Substitutions in a nanobody against a Thorsellia YPEB domain protein

The starting design was a 121-residue nanobody modelled against the peptidase propeptide and YPEB domain-containing protein from Thorsellia, where it lay across several strands and the neighbouring helices. All structures and outcomes here were computed predictions, with no experimental test behind them.

Target sequence: MKTQFFPMLLVASLSILLPNTEVFAKKSEQEMVRDAVRRGEILPLKQILELVNAEFDGDIIEIELDEDDDEWVYEIKVLTPQNRILEIEIDARKGRILDVDHK

Starting nanobody: QVQLQESGGGLVQAGGSLRLSCAASGRTFSIRSMGWFRQAPGTEREFVAAIILNFSYTYYADSVKGRFTISIDKAKNTVYLQMNSLKPEDTAVYYCAAFERDPSGEDYLYWGQGTQVTVSS

The two are predicted to dock like this:
Amino acid sequence: MKTQFFPMLLVASLSILLPNTEVFAKKSEQEMVRDAVRRGEILPLKQILELVNAEFDGDIIEIELDEDDDEWVYEIKVLTPQNRILEIEIDARKGRILDVDHK
Amino acid sequence: QVQLQESGGGLVQAGGSLRLSCAASGRTFSIRSMGWFRQAPGTEREFVAAIILNFSYTYYADSVKGRFTISIDKAKNTVYLQMNSLKPEDTAVYYCAAFERDPSGEDYLYWGQGTQVTVSS
């Protein structure tokens, strides 16, 4: 299995003096997720978000997909009614909550 | 810092439509999500809709699903809320919000000043 996570490469202020650098299309996190779901390696994002909405009070404000040691992990941030941010790590393959951290 | 400027509120009859806009400026490359909340007098702030930028994922409160649509023009750093089939219970001040993670890894939540939407029966 080929696992690729491409952070957004910001070509910084980009060579105002040397404008020969181009912004290249990168495989987005959305494309990575879609490919992994298509291959049966992780659960669809919608299912993960339904789990979060069912288990936690608040509203989802960020989603990241990370790969660590050949395991896919969703990192979800939720804004609680008390204006606190919860950070939730979820095993993307099985949809199991791995960690909950208050920020 | 991120600054948010809302526009598009007003008075509309029930069943009508309105489009809200929220322009973001400042460290816009650090914004991770944007959304809309609303608050009517004597109530708590209520979530309306959000867009998670890196996934282009949109997400709505049950009370507005099928009637409201959130979208973004990334070139203008502007998020929109198209509100259709408006009801008197949609009357509120609508606030734009943005979630940012700055280059040092700190999380910030920014709020606009609000725009009034009034739906008459």
């Amino acid at each position: 299995m080929k696992t690729q996570f491409f952070p957004m490469l910001l070509v910084a202020s980009l060579s105002i003096l040397l404008p020969n650098t181009e912004v290249f299309a990168k495989k987005s996190e959305q494309e990575m997720v879609r490919d992994a779901v298509r291959r049966g390696e992780i659960l669809p994002l919608k299912q993960i978000l339904e789990l979060v909405n069912a288990e936690f009070d608040g509203d989802i404000i960020e989603i990241e997909l990370d790969e660590d040691d050949d395991e896919w992990v969703y990192e979800i941030k939720v804004l609680t009614p008390q204006n606190r941010i919860l950070e939730i790590e979820i095993d993307a393959r099985k949809g199991r909550i791995l960690d909950v951290d208050h920020k | 810092q991120v600054q948010l400027q809302e526009s598009g509120g007003g008075l509309v009859q029930a069943g009508g439509s309105l489009r809200l806009s929220c322009a973001a400026s400042g460290r816009t490359f650090s914004i991770r999500s944007m959304g809309w909340f609303r608050q009517a007098p004597g109530t708590e702030r209520e979530f309306v809709a959000a867009i998670i930028l890196n996934f282009s994922y949109t997400y709505y409160a049950d009370s507005v699903k099928g009637r409201f649509t959130i979208s973004i023009d990334k070139a203008k750093n502007t998020v929109y809320l198209q509100m259709n089939s408006l009801k008197p219970e949609d009357t509120a001040v609508y606030y734009c919000a943005a979630f940012e993670r700055d280059p040092s890894g700190e999380d910030y939540l920014y709020w606009g000043q609000g725009t009034q939407v009034t739906v008459s029966s």

Numbering is sequential along each chain and follows no antibody scheme. The nanobody's CDR2 covered the target strand from I60 to E64 and reached helix residues including E29, L45 and L49. Binder R32 in CDR1 and R101 in CDR3 paired with target E62 and E64, while CDR3 and the framework met target L79.

The first candidate was I52Y in CDR2, where the isoleucine rested on target I60, I61 and I63. The substitution appeared to improve predicted binding greatly. The tyrosine kept those contacts and hydrogen-bonded to the backbone of target I60. Its ring may have fitted the strand better in this setting, though contacts also changed elsewhere. This became the parent sequence, the best design so far and the basis for further substitutions.

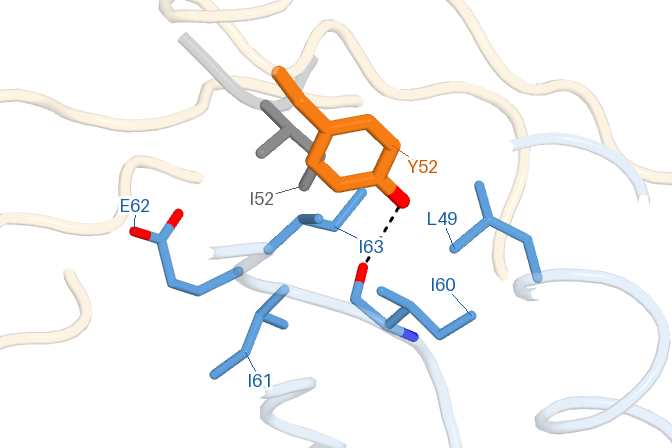
I52Y beside target I60, I61 and I63, with the old side chain gray, the new one orange and target residues blue. In every panel, a dashed line is a polar contact in that particular model; a bond that most other predictions lack is treated as absent in the text.

Y52F/Y59F removed the binder hydroxyls that bonded to the target's I60 backbone and N53, respectively. With both substitutions in place, the binder roughly matched the parent sequence in the predictions, and neither was kept. F52 still lay along the strand and F59 against target L49 and N53, suggesting that ring packing mattered more than those hydrogen bonds.

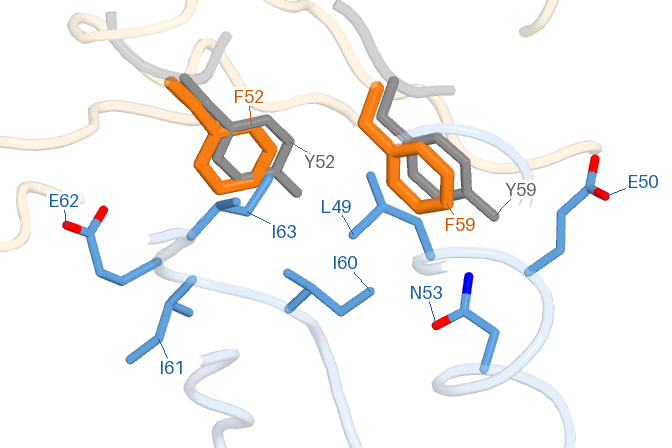
Y52F/Y59F with target L49, N53 and I60 to I63.

N54D put a charge on a CDR2 asparagine that hydrogen-bonded to target E29 and, backbone to backbone, to Q30. It hardly moved predicted binding and was not retained. The aspartate gave up those bonds and sat near the like-charged E29, so the contacts did not explain the tolerance.

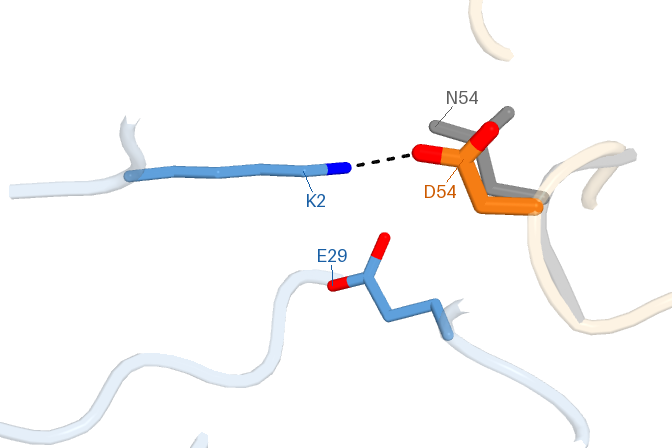
N54D near target K2 and E29.

R32Y replaced the CDR1 arginine that formed salt bridges with target E29, E62 and E64. In this variant, predicted recognition of the target was far poorer. No reliable pose emerged, so I could only suspect that a rigid ring fitted badly among those glutamates.

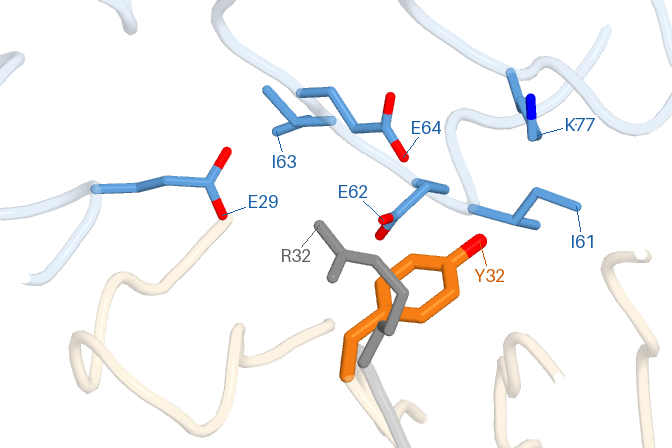
R32Y laid onto the earlier design's pose, with target E29, E62 and E64.

Y52V put a small, branched side chain where the binder's tyrosine covered target I60, I61 and I63. It made computed binding much weaker. The nanobody had no convincing placement, perhaps because valine was too short to fill the space against the strand.

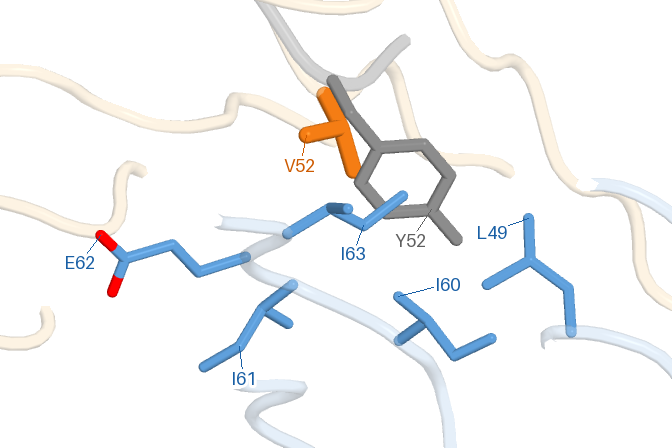
Y52V with target L49 and I60 to I63.

S56G removed a CDR2 side chain that hydrogen-bonded to target Q30. As I saw it, this was a large loss for predicted binding. Glycine only grazed Q30, and the bonds from binder N54 to target E29 and from binder R45 to the target T80 backbone disappeared. Added flexibility may have unsettled the loop.

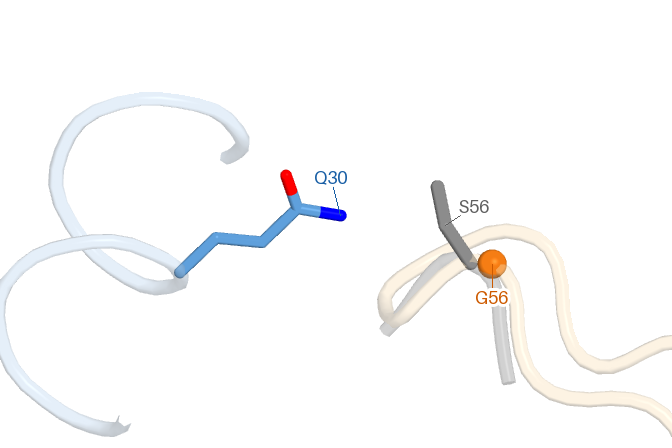
S56G beside target Q30.

R32F placed phenylalanine where the binder's arginine paired with target E29, E62 and E64. It appeared to impair modelled binding severely. Again there was no trustworthy pose, which strengthened the inference that this site accommodated aromatic rings poorly.

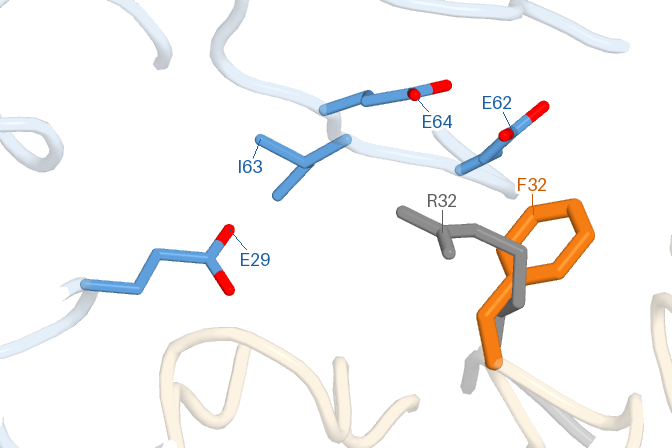
R32F with target E29, E62 and E64.

F55L/L109F changed two loops. Binder F55 in CDR2 had touched target E29, V33, L45 and I63 to L65, and L109 in CDR3 had touched target L79. With the pair in place, the binder was predicted to outperform the parent sequence. L55 kept a smaller footprint on E29 and I63, while F109 spanned target I61 and L79. Either the wider hydrophobic cover at 109 or an easier fit at 55 could have helped. Both joined Y52 in the parent sequence.

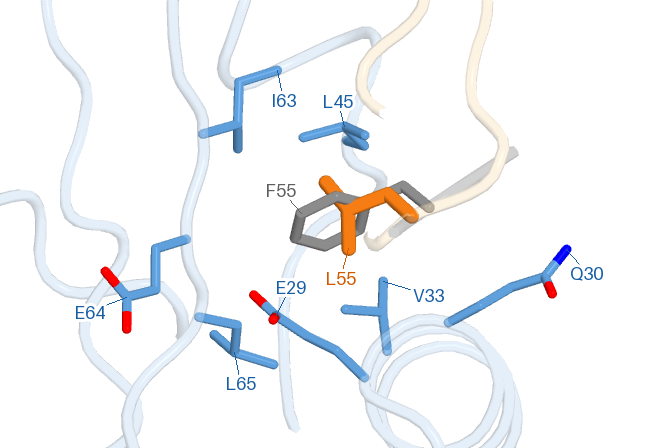
F55L among target E29, V33, L45 and I63.

Y52W/Y59F enlarged the binder ring lying on target I60 to I63 and removed the hydroxyl bonded to target N53. The pair sharply impaired predicted binding. Yet W52 kept the strand contacts, reached target L49 and bonded to the I61 backbone, while F59 stayed on L49, so the contacts offered little explanation. I suspected tryptophan's bulk, since Y59F had been tolerated in another pairing, but neither was tried alone.

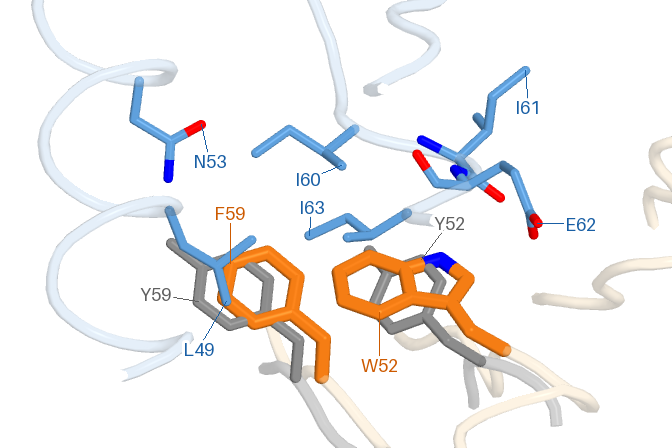
Y52W/Y59F with target L49, N53 and I60 to I63.

Y52R exchanged the same binder tyrosine, on target I60 to I63, for a flexible, charged side chain. Recognition of the target was computed to be far poorer in this variant, and its pose was uncertain. Despite the nearby glutamates, the strand's isoleucines probably made a poor home for a charge.

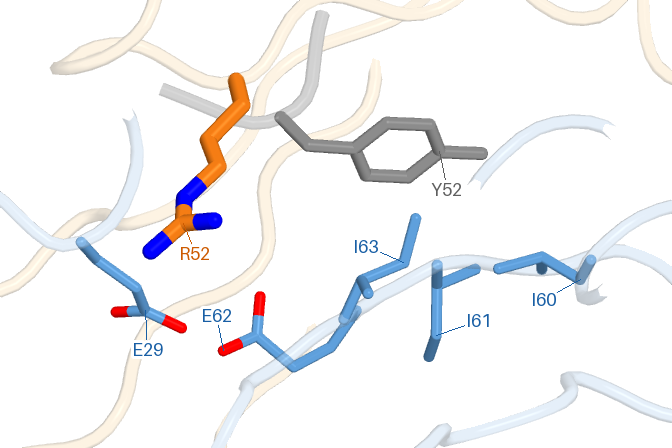
Y52R laid onto the earlier design's pose, with target E29 and I60 to I63.

L55G/F99Y removed the CDR2 leucine touching target E29 and I63, and added a hydroxyl to the CDR3 ring on target I61, E62 and K77. Together they made expected binding much weaker. The nanobody adopted a different pose, with G55 making no consistent contact and Y99 against target P7, I61 and E62. Losing a hydrophobic anchor at 55 was a plausible cause, although F99Y may have contributed.

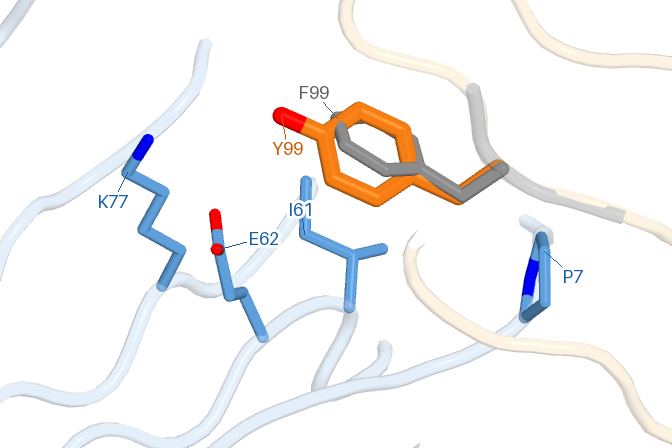
F99Y with target P7, I61, E62 and K77, the old binder laid onto the new pose.

R32L put leucine in place of the CDR1 arginine, which in this parent sequence formed a salt bridge with target E62. To my eye it was a non-event for predicted binding, and the arginine stayed. Leucine still leaned on E62. The charge therefore looked dispensable here, and the aromatic results more likely reflected shape, though they came from an earlier parent sequence.

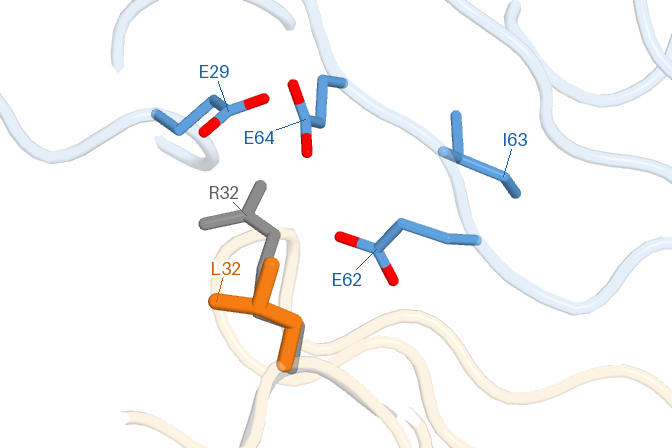
R32L with target E29, E62 and E64.

Y52I restored the original binder residue where tyrosine lay on target I60 to I63 and bonded to the I60 backbone. It appeared to have little effect on computed binding, and Y52 stayed. Isoleucine touched target E62 and I63, while binder Y57 gained contact with I63 and binder R32 paired with target E64. Those adjustments may have compensated, and tyrosine's large early advantage seemed to depend on the surrounding sequence.

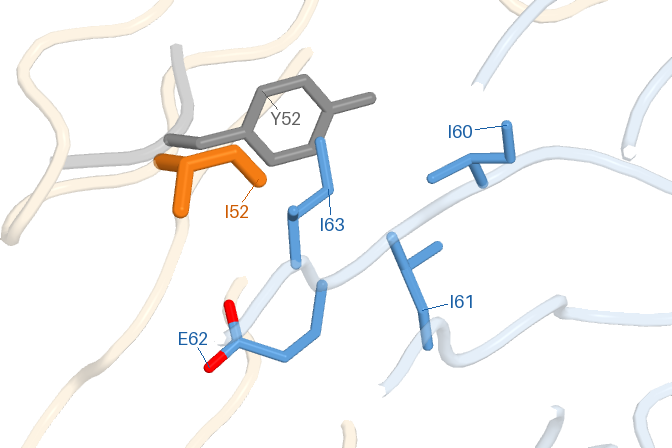
Y52I against target I60 to I63.

S56T/F109Y added a methyl to the binder serine that brushed target Q30, and a hydroxyl to the ring on target I61 and L79. With these in place, the binder was predicted to underperform the parent sequence. The pose shifted, Y109 lost I61, and framework R45 and F47 let go of target N83 and D59. A hydroxyl may have suited that hydrophobic patch poorly, but I could not separate its effect from the threonine's.

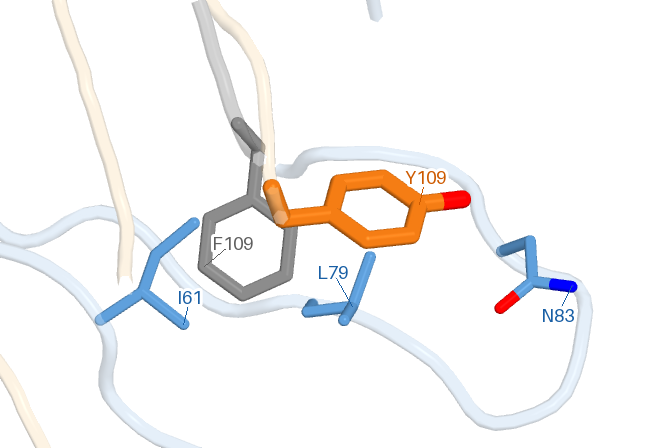
F109Y with target I61, L79 and N83.

Y59W enlarged a CDR2 residue that rested on target L49 and hydrogen-bonded to N53. It was worth a look, because it improved predicted binding. Tryptophan gave up the bond and lay against target K46 and L49, while binder L55 reached target L45 and binder Y57 bonded to the K46 backbone. The broader ring probably seated CDR2 better on this helix, and it entered the parent sequence.

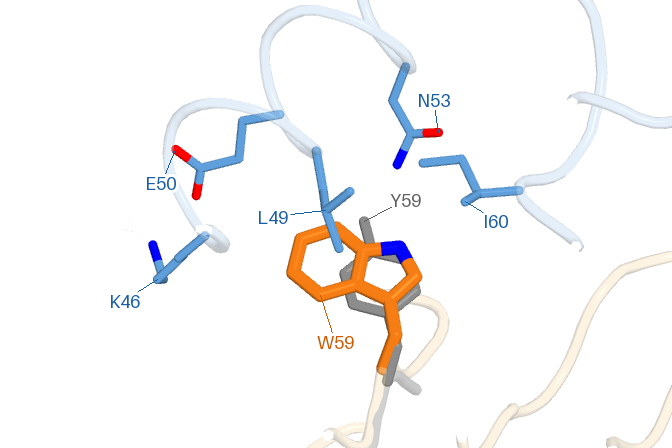
Y59W beside target K46, L49 and N53.

L55N put a polar amide of similar size where the binder's leucine touched target E29, L45 and I63. In this variant, modelled recognition was far poorer. No dependable pose remained, consistent with L45 and I63 needing a nonpolar partner.

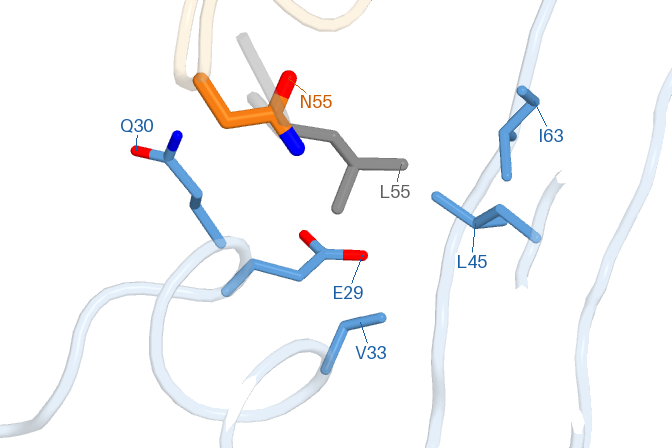
L55N laid onto the earlier design's pose, with target E29, L45 and I63.

The best design overall carried I52Y/F55L/Y59W/L109F. It was predicted to bind far better than the start, with a confidently modelled interface.

Final nanobody: QVQLQESGGGLVQAGGSLRLSCAASGRTFSIRSMGWFRQAPGTEREFVAAIYLNLSYTWYADSVKGRFTISIDKAKNTVYLQMNSLKPEDTAVYYCAAFERDPSGEDYFYWGQGTQVTVSS

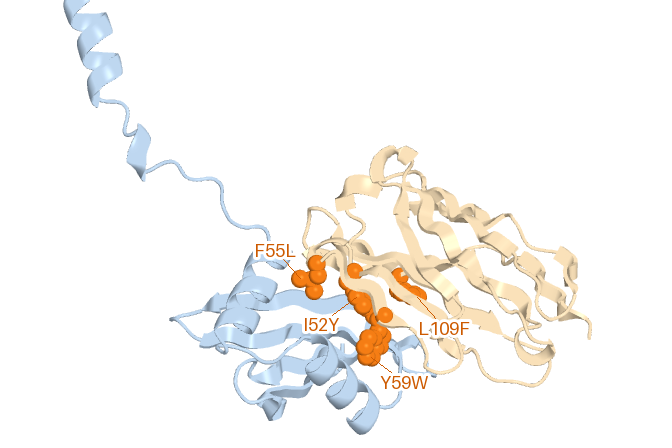
The whole final complex, with the target pale blue, the binder pale orange and side chains that differ from the start as orange spheres.

The predictions favored hydrophobic cover of the target's I60 to I63 strand, the helix bearing L45 and L49, and L79. On the binder, that meant tyrosine at 52, with phenylalanine or isoleucine tolerated in some settings, a nonpolar residue at 55 and tryptophan at 59. Leucine at 55 and phenylalanine at 109 were favored as a pair. Position 32 accepted arginine or leucine, and 54 asparagine or aspartate, while S56 and F99 were best left alone on this evidence. The predictions argued against aromatics at 32, valine or arginine at 52, asparagine at 55 and glycine at 56, and against the combinations Y52W/Y59F, L55G/F99Y and S56T/F109Y.